# Minibinder design against a Halioglobus PqqD family protein

The target was a PqqD family protein from Halioglobus sp., and the sequence used may represent a single domain of it.

Target sequence: MPEAESRDRIALSSRLRHRAVGDEGVLVHLDSGRVIVVNEVGLFIIQQLAKPISRADLVQAVVDEFEVGPQEAERDMECFLDELGGEQLLAADATDPVQ

The site combined a set of strands, rich in valine and isoleucine, with neighboring helices and loops that mixed nonpolar and acidic side chains. The binder was a miniprotein of 63 residues.

Starting binder sequence: HRPAHHPPMMFKIDPNDPEIFMRLLRQLMNGEITLLEFLMRLMAEGIRVEGFTEETPRALAAR

Predicted structure:
Amino acid sequence: MPEAESRDRIALSSRLRHRAVGDEGVLVHLDSGRVIVVNEVGLFIIQQLAKPISRADLVQAVVDEFEVGPQEAERDMECFLDELGGEQLLAADATDPVQ
Amino acid sequence: HRPAHHPPMMFKIDPNDPEIFMRLLRQLMNGEITLLEFLMRLMAEGIRVEGFTEETPRALAAR
């Protein structure tokens, strides 16, 4: 079923606000007030995550936009997404934050 | 002309003085300072910046 595959998509938390600042990005988490700054590649990734997107498509978007090999982009993406998840900046899909 | 081979990076900021943070942020927004300069000045003001390592200046030096 196509619906099962769409559950693998990643998106920003609805509580996160972001804004481009020159080539960089500023993120603010509305609940904690945490302020996070990301570099140019980080901003691009954050902008892609404003709508649900699969990890594979996200990696491909980075490869298409920047001069980076796909294996390196994949490793970099894994680290970056782990950090976003650890800071609760991604939408919690599988748990029940709201039931 | 700019090779974009940089890993994505994030810096977590917990400002004790929002006025200093906002002043430096405006300078960054206006292109008056680079991201590296912004982070360095935040730390010089005693603002905690997580994610800044000894590798950060080299990673950002392309700017």
């Amino acid at each position: 079923m196509p619906e099962a595959e769409s559950r693998d998509r990643i998106a920003l938390s609805s509580r996160l606000r972001h804004r481009a600042v020159g080539d960089e990005g500023v993120l603010v988490h509305l609940d904690s007030g945490r302020v996070i700054v990301v570099n140019e590649v980080g901003l691009f990734i954050i902008q892609q995550l404003a709508k649900p997107i699969s990890r594979a498509d996200l990696v491909q978007a980075v490869v298409d936009e920047f001069e980076v090999g796909p294996q390196e982009a994949e490793r970099d993406m894994e680290c970056f997404l782990d950090e976003l998840g650890g800071e609760q900046l991604l939408a919690a899909d599988a748990t029940d934050p709201v039931q | 002309h700019r090779p974009a081979h940089h890993p994505p990076m994030m810096f977590k900021i917990d400002p004790n003085d929002p006025e200093i943070f906002m002043r430096l942020l405006r300078q960054l927004m206006n292109g008056e300072i680079t991201l590296l300069e912004f982070l360095m000045r935040l730390m010089a003001e005693g603002i905690r910046v997580e994610g800044f390592t000894e590798e950060t200046p080299r990673a950002l030096a392309a700017r």

All structures here were modelled, and every effect on binding is a prediction drawn from them, not a measurement.

In the starting model, binder residues Met9, Phe11 and Ile13 made backbone hydrogen bonds with target Asn39, Val37 and Val35, respectively. Binder Pro8 and Met10 rested on a nonpolar surface that included target Phe80, while His5 lay against target Val68 and Glu72. The binder's helices met the target's strands around Val21, Glu24, Val35 and Val37.

Each candidate carried one or two replacements in the binder and was compared with the incumbent, the best design up to that point.

## P3S + H5Y

The first candidate combined P3S + H5Y, and predicted binding was improved. Both positions lay in the binder's N-terminal loop. Pro3 had only grazed target Glu67, whereas Ser3 made backbone hydrogen bonds with Glu65 and Glu67 and packed against Phe66. Unlike proline, serine has a backbone NH to donate, which may have helped the two loops pair.

Binder Tyr5 kept the histidine's contacts with target Val68 and Glu72, extended to Val41, Val62, Phe66 and Glu67, and hydrogen-bonded to Asp76. Farther away, binder Arg63 lost its salt bridge with target Asp23. Either replacement could have supplied the gain, and both were carried forward.

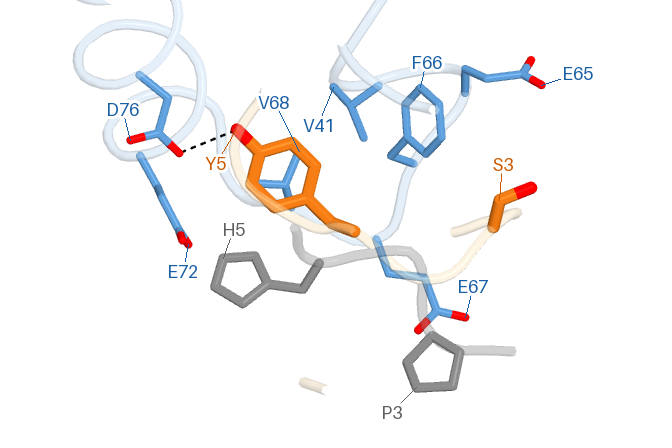
P3S + H5Y are shown near target Val41, Glu65, Phe66, Glu67 and Asp76, with old side chains in gray, new ones in orange and target residues in blue. Only one of the repeated predictions is pictured each time, with dashes for its possible hydrogen bonds; the description keeps to bonds found in a majority of the models.

## L35Y

With L35Y, the modelled interaction got weaker. Leu35, in the binder's second helix, had packed against target Glu24 and Asn39. Tyrosine stayed against Glu24 but touched Val37 in place of Asn39. Its hydroxyl found no hydrogen-bond partner on the target, so the cost may have come from bringing a polar group into a partly nonpolar contact. The incumbent was retained.

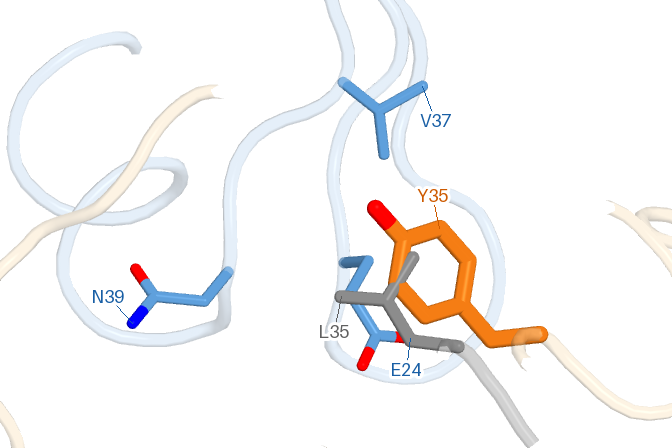
L35Y is shown with target Glu24, Val37 and Asn39.

## M10Y + L35N

The calculation strongly disfavored M10Y + L35N. Met10, on the binder's first strand, had nestled among target Ile36, Phe80, Glu83 and Leu84, and binder Leu35 had touched Glu24 and Asn39. The candidate could not be placed reliably on the target, so its new contacts were unknown. A rigid tyrosine might have fitted poorly where flexible methionine had sat, or asparagine might have offered too little nonpolar surface. Neither replacement was kept.

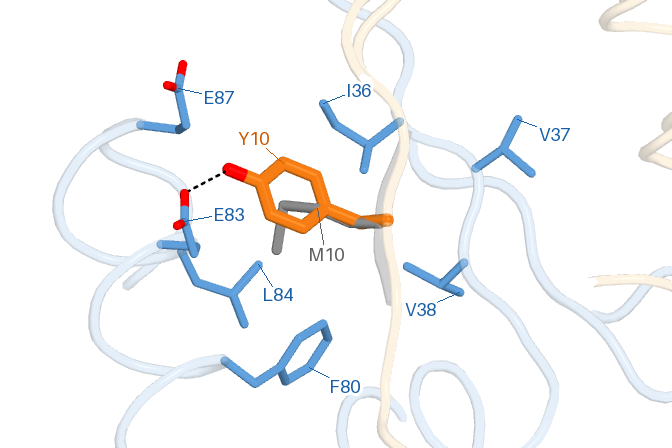
M10Y is shown among target Ile36, Phe80, Glu83 and Leu84.

## L35M

L35M left predicted binding essentially unchanged. Binder Met35 remained against target Glu24 and exchanged the Asn39 contact for Val37. Tyrosine had made the same exchange and fared worse, which suggested that the character of the side chain mattered more than which residues it touched. Leucine stayed in the incumbent.

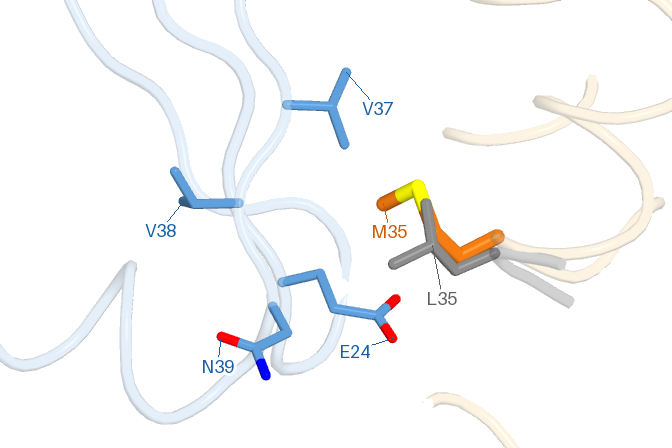
L35M is shown beside target Glu24, Val37 and Asn39.

## L28Q + L35F

The candidate L28Q + L35F came out about level with the incumbent. In the binder's first helix, Leu28 had packed on target Val21. Glutamine gave up that contact and hydrogen-bonded to Glu24, while binder Leu25 came into contact with Val21. Binder Phe35 kept leucine's contacts with target Glu24 and Asn39 and added Val37.

Gains and losses may have cancelled, or both replacements may have been neutral. Neither was adopted, but the result suggested that an aromatic ring could be accommodated at position 35.

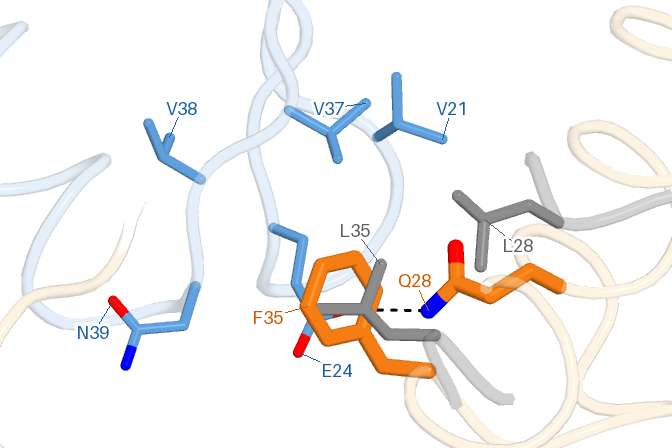
L28Q + L35F are shown with target Val21, Glu24, Val37 and Asn39.

## M9A + L35H

Predicted binding was reduced by M9A + L35H. In the loop leading into the binder's strand, Ala9 preserved the backbone hydrogen bonds to target Asn39 but lost the packing that methionine had made against it. Binder His35 left Asn39, packed on target Val21 and Glu24, and hydrogen-bonded to Glu24. Binder Pro7 also gained contact with target Asp76.

The lost packing or the greater polarity at position 35 could have outweighed these additions, and the two effects could not be separated. The incumbent stood.

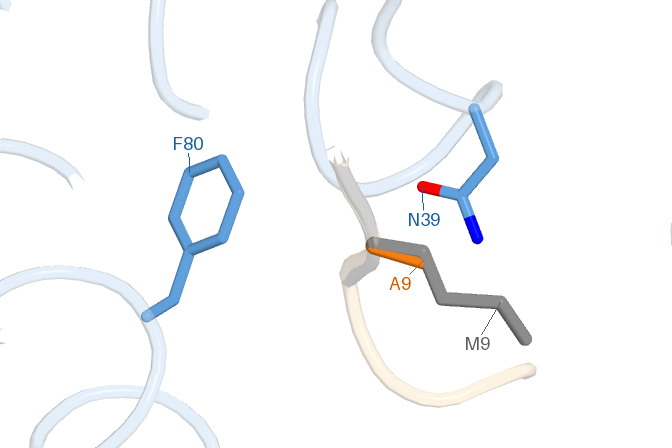
M9A is shown with target Asn39 and Phe80.

## L28W

The single replacement L28W made the modelled interaction much stronger. Binder Leu28 had reached only target Val21. Tryptophan spread across Val21, Glu24 and Val37 and formed a hydrogen bond to Glu24, and binder Pro7 picked up a contact with target Asp76.

An indole offers a broad nonpolar face together with an NH donor, which suits a pair of valines beside a carboxylate. The earlier Gln28 had bonded to Glu24 without covering the valines, so the advantage probably lay in tryptophan's wider packing, alone or together with that bond. This candidate became the incumbent.

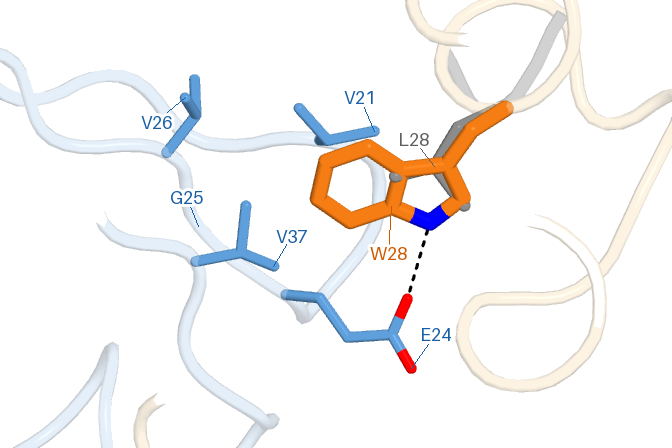
L28W is shown against target Val21, Glu24 and Val37.

## N16G + L35M

The calculation favored N16G + L35M. Position 16, in the loop after the binder's first strand, had no persistent contact with the target as either asparagine or glycine. Binder Leu35 by then packed on target Glu24 and Val37, and methionine did the same. The one addition was packing between binder Ile13 and target Val35.

The contacts did not clearly explain the gain. Glycine may have eased the loop and let the strand settle, or methionine, neutral earlier, may have fitted better once Trp28 was present. Both replacements were carried forward.

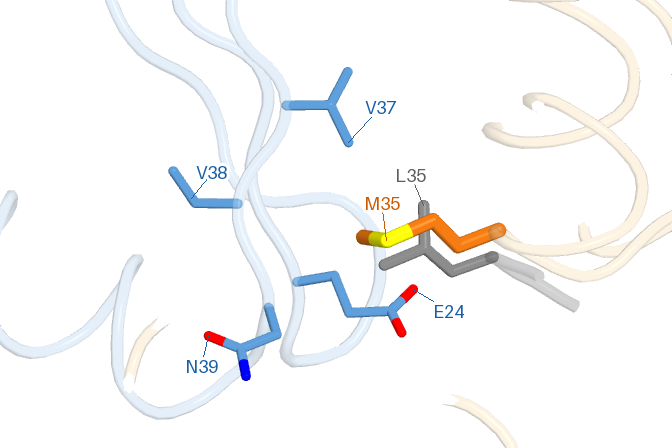
L35M is shown near target Glu24, Val37 and Asn39.

## M35R + E50Q

For M35R + E50Q, predicted binding was sharply reduced. Binder Arg35 kept methionine's contacts with target Glu24 and Val37 and added a salt bridge to Glu24. In a binder loop, Glu50 had sat near the like charge of target Glu87, whereas Gln50 made no lasting contact.

Both changes looked helpful on charge alone, but binder Trp28 lost its hydrogen bond to Glu24. Arginine may have competed for that carboxylate while placing a charge beside a valine, although a cost from E50Q could not be excluded. The pair was dropped.

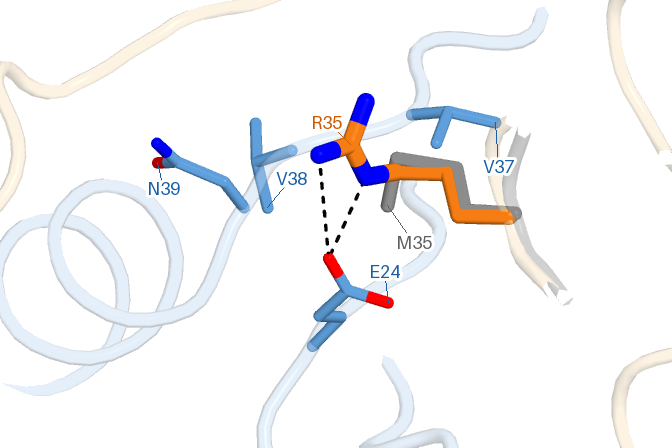
M35R is shown with target Glu24, Val37 and Asn39.

## P7R + F21Y

The modelled interaction weakened with P7R + F21Y. In the binder's N-terminal loop, Arg7 retained proline's backbone hydrogen bond to target Asn39 and its packing on Asp76, without forming a salt bridge. In the first helix, Tyr21 touched target Val35 just as phenylalanine had.

The unchanged contacts left the loss unexplained. A loop freed from proline's constraint or a hydroxyl in nonpolar surroundings were both possible causes. The incumbent kept Pro7 and Phe21.

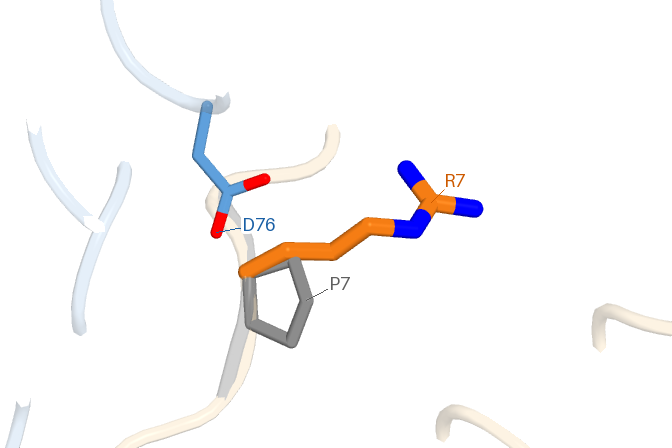
P7R is shown next to target Asp76.

## A4K

A4K made no appreciable difference to predicted binding. Alanine and lysine at this binder loop position both merely brushed target Phe66 and Glu67. The added positive charge formed no salt bridge despite the nearby glutamate, perhaps because the side chain remained mostly in solvent. Alanine was retained.

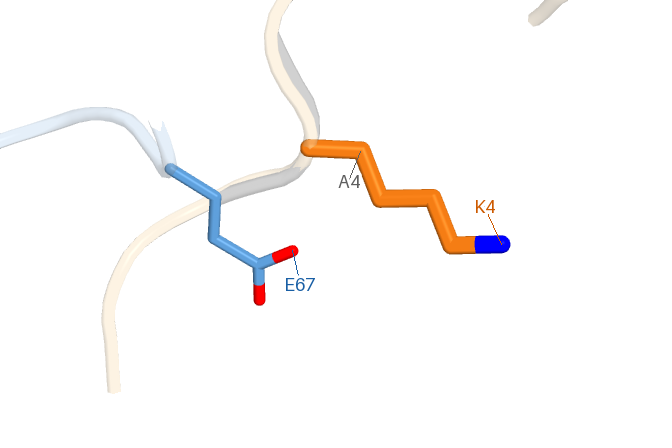
A4K is shown near target Glu67.

## F38V

F38V was heavily disfavored by the calculation. Phe38, in the binder's second helix, had made only marginal contact with target Val37. Valine lost even that, while binder Met35 gained contact with target Val38.

So small a change at the interface hardly accounted for the size of the effect. The phenyl ring may have filled the binder's own core and supported the helices facing the target, a role that a small, branched valine would serve poorly. Phe38 stayed.

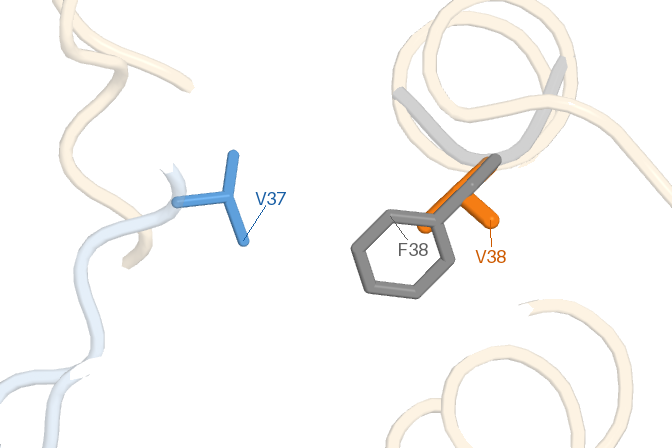
F38V is shown beside target Val37.

## S3D

Predicted binding was about the same with S3D. Binder Asp3 preserved serine's backbone hydrogen bonds to target Glu65 and Glu67 and its packing on Phe66. It also brought a negative charge close to target Glu40 and Glu65, with no evident net penalty. This tolerance suggested that position 3 worked mainly through its backbone. The incumbent kept serine.

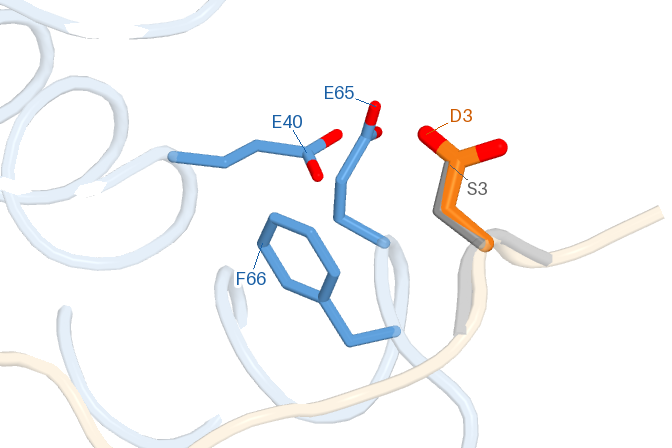
S3D is shown with target Glu40, Glu65 and Phe66.

## W28L

The reversion W28L made the modelled interaction far weaker. Binder Leu28 again touched only target Val21, giving up the packing on Glu24 and Val37 and the hydrogen bond to Glu24. Elsewhere, binder Lys12 gained a salt bridge with target Glu87, and binder Glu50 no longer sat close to that residue, but these changes did not compensate. Tryptophan was kept, having now been preferred over leucine in two sequence backgrounds.

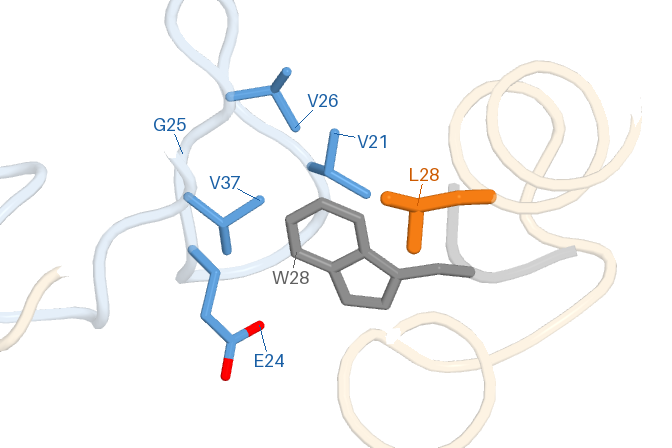
W28L is shown against target Val21, Glu24 and Val37.

## Y5F

With Y5F, predicted binding was effectively unchanged. Binder Phe5 still packed on target Val41, Val62, Phe66, Val68 and Glu72. It lost the Glu67 contact and lay against Asp76 without the hydrogen bond that tyrosine had made. The hydroxyl therefore seemed dispensable, and ring packing was probably the position's main contribution. Tyrosine remained in the incumbent.

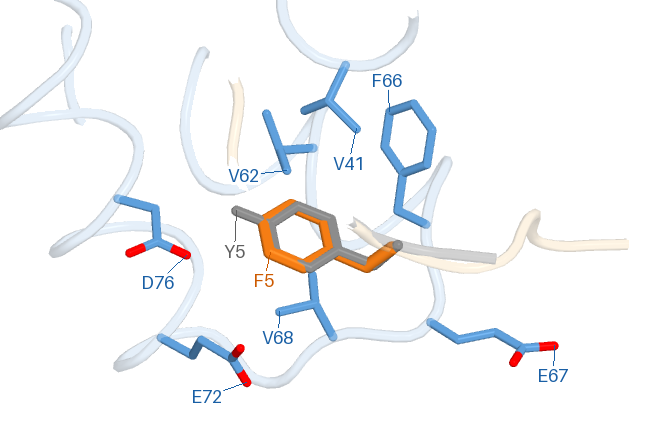
Y5F is shown among target Val41, Val62, Phe66, Val68, Glu72 and Asp76.

## I13G + L25M

I13G + L25M greatly reduced predicted binding. Ile13, on the binder's first strand, had made a backbone hydrogen bond with target Val35 and packed on Val35 and Val37. Leu25, in the first helix, had made no consistent target contact. No dependable binding arrangement emerged for the candidate.

Glycine removes the side chain and is poor at holding a strand, which made I13G the more plausible cause. L25M could also have disturbed the binder's fold, and neither was tested alone or carried forward.

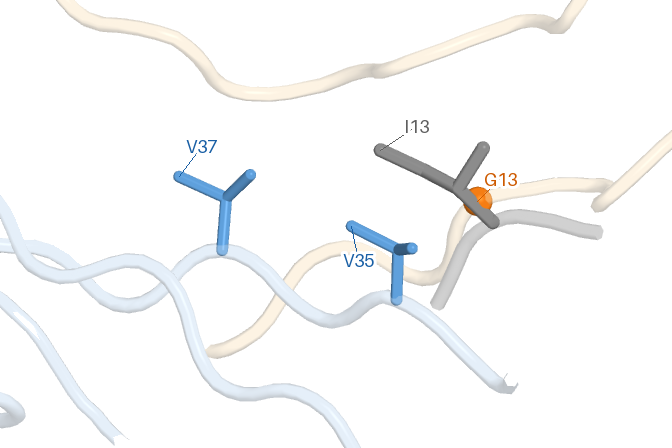
I13G is shown with target Val35 and Val37.

## The final design

The best design overall carried P3S + H5Y + N16G + L28W + L35M. The calculation strongly favored it over the starting binder, and its interface was predicted with confidence.

Final binder sequence: HRSAYHPPMMFKIDPGDPEIFMRLLRQWMNGEITMLEFLMRLMAEGIRVEGFTEETPRALAAR

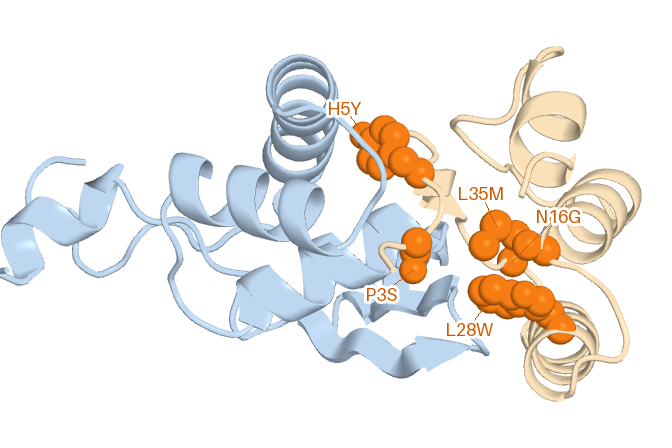
The final complex is shown with the target in pale blue, the binder in pale orange and the side chains that differ from the start as orange spheres.

## What the predictions favor on this target

The clearest preference was for tryptophan at binder position 28, covering target Val21 and Val37 while hydrogen-bonding to Glu24. At binder position 35, the predictions favored nonpolar leucine or methionine, with phenylalanine tolerated in one paired candidate. Tyrosine was disfavored there, as were the paired candidates containing asparagine, histidine or arginine.

In the N-terminal loop, the calculation favored an aromatic ring, tyrosine or phenylalanine, at binder position 5 against target Val41, Val62, Phe66 and Val68. That gain came together with a position 3 able to pair its backbone with target Glu65 and Glu67, as serine and aspartate both did.

The modelled interface also rested on backbone pairing between binder residues 9 to 13 and target Asn39, Val37 and Val35. Nonpolar side chains accompanied it, with binder Pro8 and Met10 against target Phe80 and Ile13 against the valines. Candidates that replaced binder Pro7, Met9, Met10, Ile13 or Phe21 all lost predicted binding, so these are sensible to retain, although each was changed only as part of a pair.

The predictions argued against shrinking binder Trp28 or Phe38, even though Phe38 scarcely reached the target. They also gave no support for adding positive charge simply because the site is acidic, particularly where it might draw target Glu24 away from the tryptophan.